The YdhG-like domain-containing protein from Flavobacterium sp. presents a mixed chemical problem: exposed hydrocarbon side chains on its strands lie near a helix bearing both nonpolar and charged groups. A binder must cover the oily surface while accommodating the charges. All structures and binding outcomes here are computed predictions, with no experimental measurement behind them.

Target sequence: MGHSLYLFQKKKPFCYLAPNHKKGFLDVGFAKGFELKRNQEVLVDENRNTVKTLRYFSIEGIDNEVLIDVISEAKLLYS

Starting nanobody, numbered sequentially along its chain: QVQLQESGGGLVQAGGSLRLSCKASGITDEDNLMTWYRQAPGKERELVALINYEGSGLTVDSVKGRFTISRDNVQNTVYLEMNNLKPEDTAVYYCNALVLENRASYWGQGTQVTVSS

Here is the predicted structure of the unmutated complex.
Amino acid sequence: MGHSLYLFQKKKPFCYLAPNHKKGFLDVGFAKGFELKRNQEVLVDENRNTVKTLRYFSIEGIDNEVLIDVISEAKLLYS
Amino acid sequence: QVQLQESGGGLVQAGGSLRLSCKASGITDEDNLMTWYRQAPGKERELVALINYEGSGLTVDSVKGRFTISRDNVQNTVYLEMNNLKPEDTAVYYCNALVLENRASYWGQGTQVTVSS
């Protein structure tokens, strides 16, 4: 069903990307999503307690500034 | 300066194969995500495949089993091997690099793939 590709910091997965071609979206998930200080208003938890995701339904709908800021902060949680 | 150049597109009959290349220059760190997208006429650009620096790749369901993404970090090049091509694979194929150290993403100019029936 779903397939994920991981980004690693110090051999720990901090971010995953999970495209869903059938439904036409990309999920960008963060293992320590509840610890992020910025951009919480656009992160969804889907009834989870550590992981949060950004869900993008089109390339044009991606806010690159937000995406990069969230990924960058998440990476720093593992430094 | 980060620059991406796609190559390897062309005209091929259905069932054929192509290998696309994305040569990256100006990327000096390991914190990057390389992605192939495609855009068919009259359609939105869609995700095809992704690969991290470590070489773990993922393809979307519509091309799974037919397309393979790989990279050569010595040559700074990402490849998309496309097999058993179908007319619906006809599109301009773009590579994208998300470079976390630069806090930016970059696009190539694209390469045309045309699959005739």

Initially, the binder's CDR1 and CDR2 loops cover the target's strand residues Leu5, Leu7 and Leu17, while CDR3 meets the helix at Ile68, Asp69 and Ile71. Edits always refer to the binder. Each variant is built from and compared with the current lead, at first the starting design.

## Variant 1

Under L50W/N52M/L100M, interaction with the target is predicted to be disfavoured, and no reliable pose emerges. In the lead, CDR2 Leu50 grazes target Leu5, Leu17 and Pro19, Asn52 hydrogen-bonds to the target's Tyr6 backbone, and CDR3 Leu100 rests on target Ile71. Tryptophan may be too bulky, and methionine cannot replace asparagine's amide. The edits are dropped.

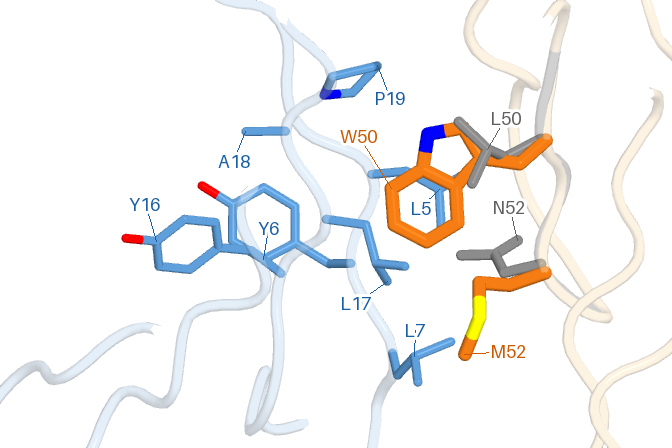
L50W/N52M overlaid on the earlier pose near target Leu5, Tyr6 and Leu17, with old side chains gray, new ones orange and target residues blue. Throughout, dashed lines are the polar contacts of just the one model drawn; the discussion ignores those that don't recur across predictions.

## Variant 2

L58I/L98S/S105G is predicted to reduce affinity, leaving the pose uncertain and the lead unchanged. CDR2 Leu58 lies against target His3, Ser4, Leu5 and Pro19. In CDR3, Leu98 covers target Ile68, which Ser105 only brushes. A small, polar serine at 98 plausibly leaves that isoleucine uncovered.

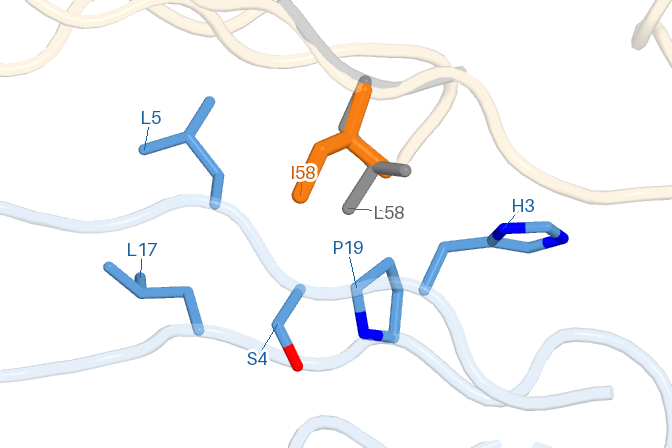
L58I overlaid on the earlier pose beside target His3, Ser4, Leu5 and Pro19.

## Variant 3

With L50M/Y53F/E101Q, the binder is predicted to bind more avidly, and this becomes the current lead. Met50 settles against target Leu5 and Leu17, which leucine only grazed, perhaps because its longer, flexible chain reaches further. Positions 53 (CDR2) and 101 (CDR3) make no lasting contact before or after, though their contribution cannot be excluded.

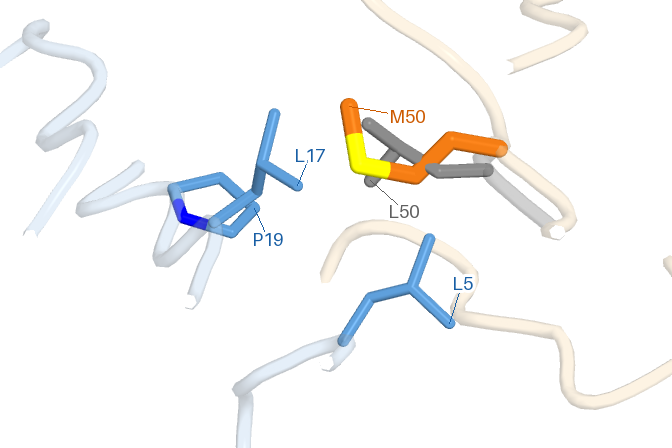
L50M with target Leu5, Leu17 and Pro19.

## Variant 4

The predicted change in binding for D31Y/S56M is an increase, and both edits are kept. CDR2 Ser56 hardly reaches target Leu5, whereas Met56 lies against target Phe8, a good partner for a sulfur-containing chain. Binder Met50 also gains target Pro19. Added nonpolar contact appears to outweigh two losses: the salt bridge from CDR1 Asp31 to target Lys75, which Tyr31 replaces with no stable contact, and binder Arg103's packing on target Ile68.

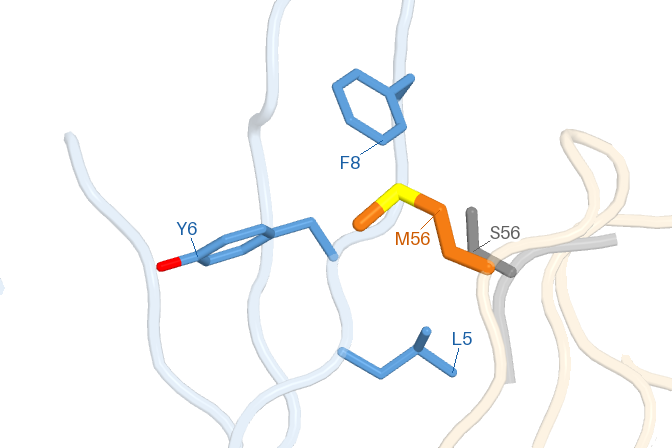
S56M with target Leu5, Tyr6 and Phe8.

## Variant 5

The computed affinity of Y31V/L58I/A104M comes out ahead, making it the current lead. The contacts do not explain why. Ile58 keeps target Ser4, Leu5 and Pro19 but loses His3, and binder Met50 loses target Leu5. Position 31 stays disengaged, and CDR3 Met104 skims target Ile68 as alanine did. L58I is evidently acceptable here, which suggests that its companions cause the loss in variant 2.

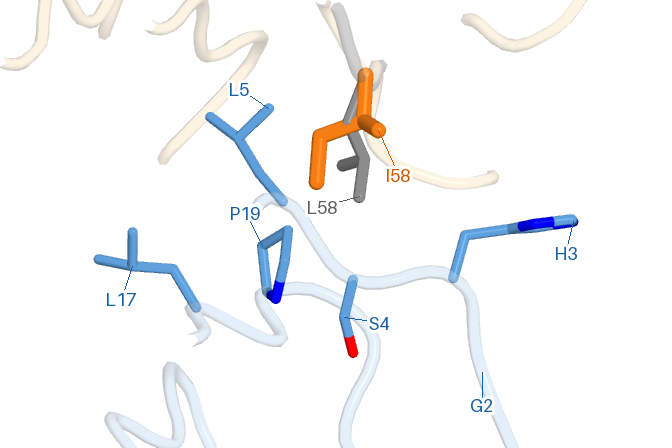
L58I with target His3, Ser4, Leu5 and Pro19.

## Variant 6

Under L33F/I58V, the modelled interaction is strongly disfavoured, with no dependable pose, so the lead stands. CDR1 Leu33 fits against target Leu7 and Leu17, where a rigid ring may not. Valine at 58 also removes a carbon from the side chain covering target Leu5 and Pro19.

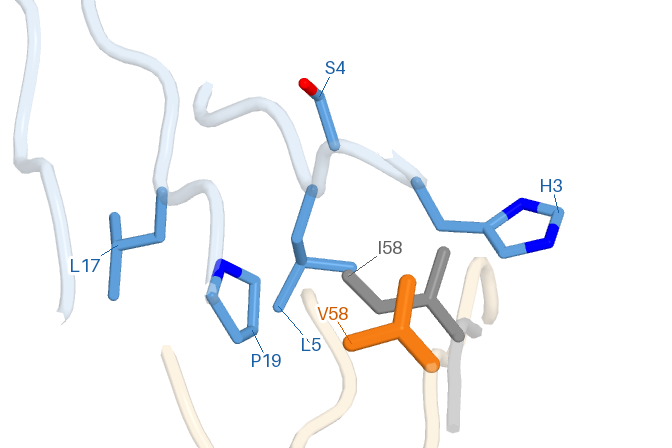
I58V with target Ser4, Leu5 and Pro19.

## Variant 7

L33I/I51W is predicted to reduce affinity sharply and is discarded, its placement unresolved. Isoleucine matches leucine's size but branches nearer the backbone, which could spoil the fit to target Leu7 and Leu17. CDR2 Ile51 has only marginal contact with target Leu5, and tryptophan there might distort the loop.

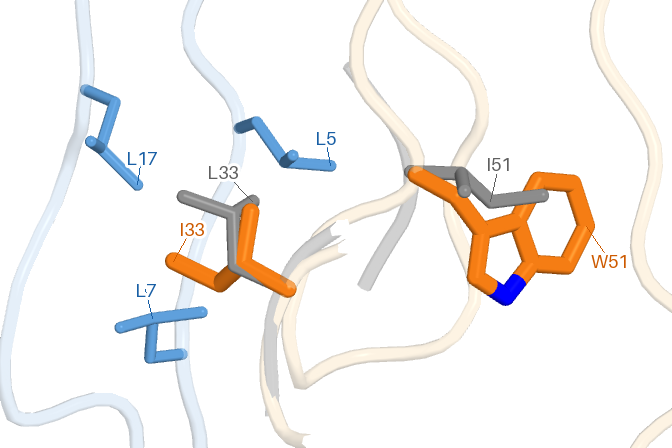
L33I/I51W overlaid on the earlier pose near target Leu5, Leu7 and Leu17.

## Variant 8

With E54I/L98A/R103L, the binder is expected to bind far less avidly, and the edits are dropped. No clear pose forms, but all three alter existing contacts: CDR2 Glu54 with target Phe8, Leu98 with target Ile68, and the salt bridge from CDR3 Arg103 to target Asp69. Alanine offers less nonpolar surface, and leucine cannot pair with a carboxylate.

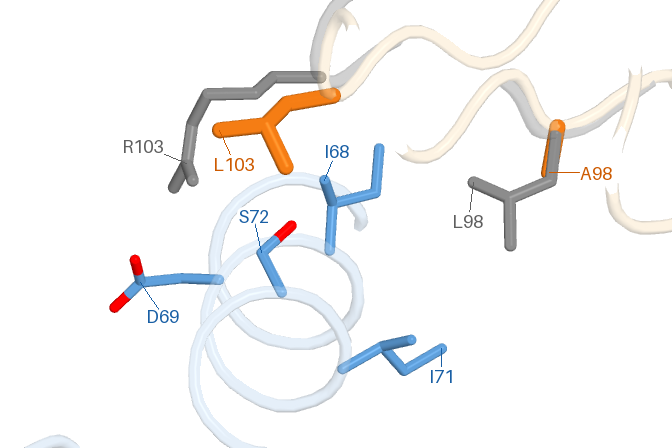
L98A/R103L overlaid on the earlier pose by target Ile68 and Asp69.

## Variant 9

The predicted change for E54D/L100F is a large decrease in binding, so the lead is retained. The shorter Asp54 scarcely reaches target Phe8. Where Leu100 meets target Ile71 and Lys75, Phe100 meets Ile71 and Leu7. Binder Arg103 regains target Ile68, but binder Leu33 loses both Leu7 and Leu17. The new ring may displace Leu33, gaining one contact at a neighbour's expense.

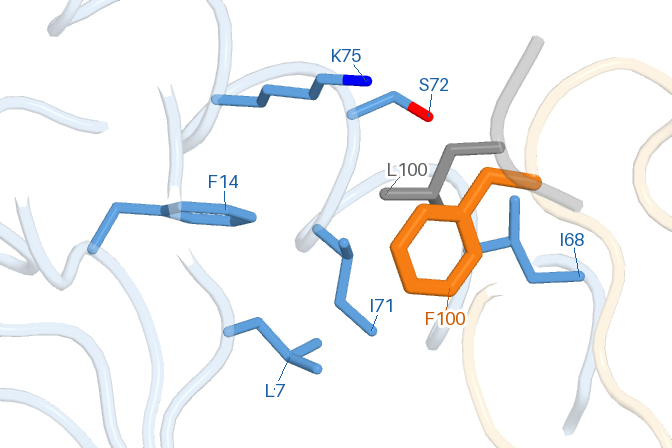
L100F with target Leu7, Ile71 and Lys75.

## Variant 10

The computed affinity of L33W/L100Y/S105A comes out far behind, without a credible pose, and it is set aside. The two leucines covering target Leu7, Leu17 and Ile71 both become aromatic, which probably crowds the interface. Ser105 makes only glancing contact with target Asn64 and Ile68.

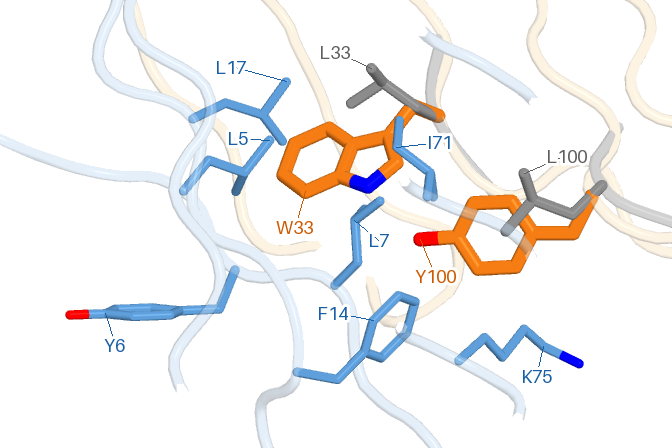
L33W/L100Y overlaid on the earlier pose near target Leu7, Leu17 and Ile71.

## Variant 11

Under N32S/L33A/T59Y, interaction is predicted to be heavily disfavoured, with no settled pose, and the lead stays. CDR1 Asn32 and CDR2 Thr59 only brush target Leu7 and Asn20, respectively. Ala33 is the likelier cause, being too short to span target Leu7 and Leu17. With the earlier substitutions, this suggests that position 33 needs leucine's shape as well as its size.

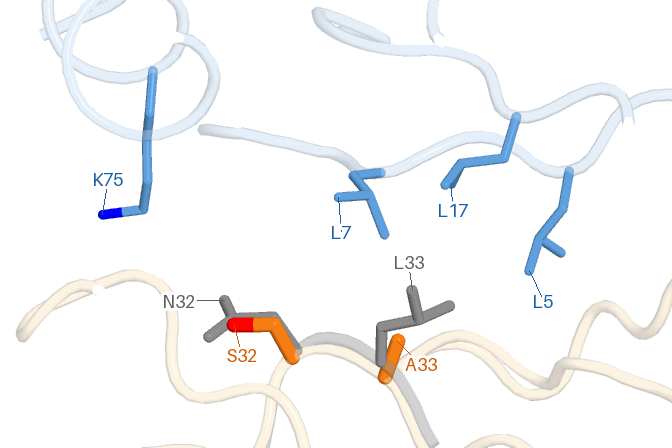
N32S/L33A overlaid on the earlier pose near target Leu7 and Leu17.

## Variant 12

L98W/L100E/R103H is predicted to reduce affinity greatly and is not kept. The pose is undetermined, but each edit could weaken CDR3's hold on the target helix. Tryptophan adds bulk at Ile68, glutamate brings charge to nonpolar Ile71 despite nearby Lys75, and the shorter, mostly neutral histidine is a poor partner for Asp69.

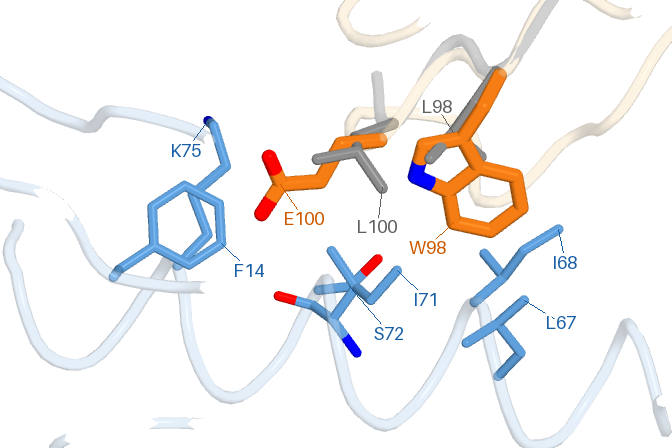
L98W/L100E overlaid on the earlier pose by target Ile68, Ile71 and Lys75.

## Variant 13

With E54D/M56N/R103N, the binder is expected to bind much less avidly, and the lead is unchanged. No trustworthy pose results. Both side chains resting on target Phe8 become shorter, and position 56 turns polar, probably exposing the ring. Asn103 also lacks the charge to form a salt bridge with target Asp69.

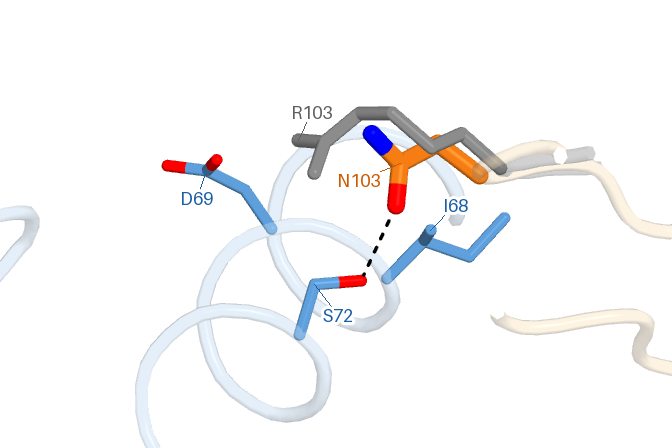
R103N with target Ile68, Asp69 and Ser72.

## Variant 14

The modelled change for G57R/L100Y is a steep decrease in binding, with no firm placement, and both edits are dropped. CDR2 Gly57 sits just within reach of target Leu5, where arginine introduces bulk and charge. Tyr100 may fit target Ile71 and Lys75 less well than leucine does.

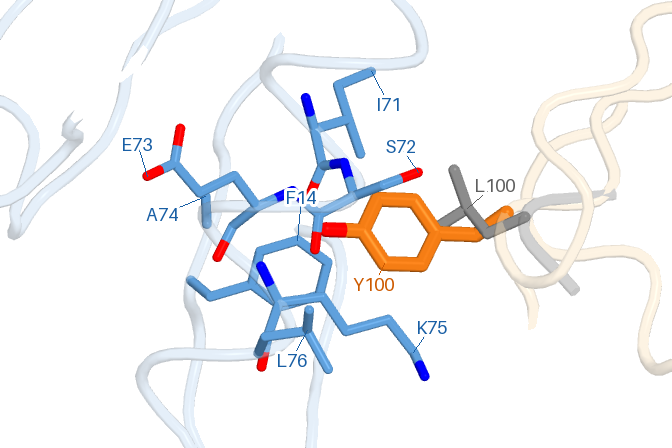
L100Y overlaid on the earlier pose by target Ile71 and Lys75.

## Variant 15

The predicted affinity of L33Y/S105T comes out far behind, again without a reliable pose, so the lead holds. Threonine is a modest change at the edge of the interface, near target Asn64 and Ile68. Suspicion falls more on Tyr33, which brings a ring and a hydroxyl to target Leu7 and Leu17.

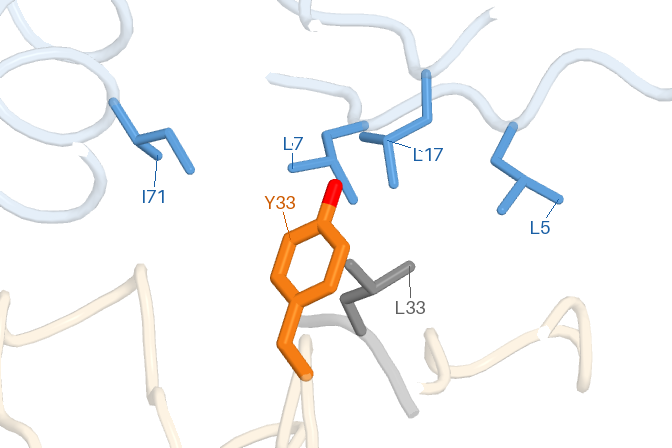
L33Y with target Leu5, Leu7 and Leu17.

## Variant 16

Under M50F/S105A, interaction is predicted to be disfavoured, and the edits are not adopted. Phe50 keeps target Leu17 and Pro19 and adds Leu5 and Leu26, while binder framework Arg45 gains a backbone hydrogen bond with target Glu60. Ala105 still skims target Ile68 but loses the light touch on Asn64. These mostly richer contacts do not explain the loss, although a ring at 50 may fit less comfortably than methionine.

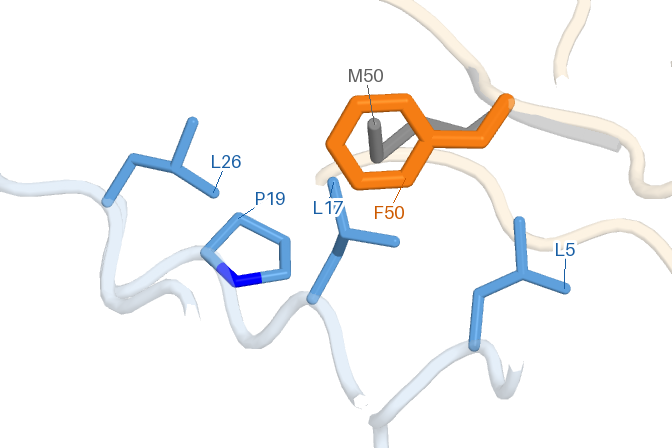
M50F with target Leu5, Leu17, Pro19 and Leu26.

## What the predictions favour

The best design is variant 5, carrying D31V/L50M/Y53F/S56M/L58I/E101Q/A104M relative to the start. It is predicted to bind far better than the starting nanobody, with moderate confidence in the modelled interface.

Final sequence: QVQLQESGGGLVQAGGSLRLSCKASGITDEVNLMTWYRQAPGKERELVAMINFEGMGITVDSVKGRFTISRDNVQNTVYLEMNNLKPEDTAVYYCNALVLQNRMSYWGQGTQVTVSS

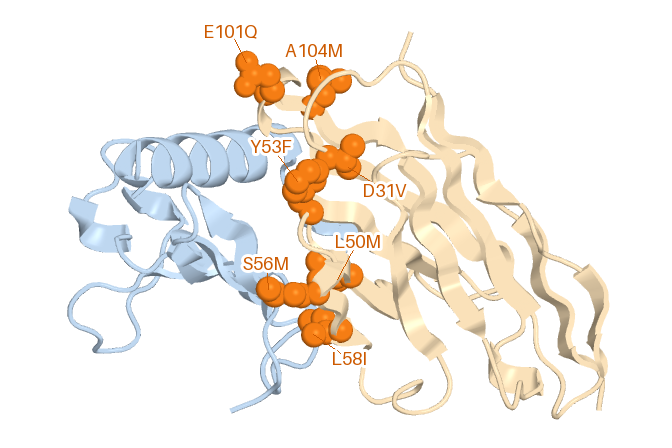
The final complex, with the target pale blue, the binder pale orange and side chains that differ from the start shown as orange spheres.

Since no edit is tested alone, individual preferences are inferences. On the target's strands, the predictions favour well-fitted aliphatic side chains: binder Leu33 on Leu7 and Leu17, Met50 on Leu17 and Pro19, and Ile58 on Leu5 and Pro19. Target Phe8 appears to suit long side chains, namely binder Glu54 and Met56, while binder Asn52 supplies a hydrogen bond to the Tyr6 backbone.

On the helix, they favour binder Leu98 against Ile68, Leu100 against Ile71 and Lys75, and positively charged Arg103 opposite Asp69. The framework adds Tyr37 on target Ile59, Leu47 on target Pro19 and Phe25, and Asp61 hydrogen-bonded to target Asn20. Binder Glu44 remains close to the like-charged target Glu60, and no variant tests its removal.

The salt bridge to target Lys75 appears dispensable. The changes to avoid are aromatic rings at 33, 50, 98 or 100, shortening the side chains that carry the interface, and removing the charge at 103. Every variant that replaces Leu33, Leu98, Leu100 or Arg103 is predicted to bind less well.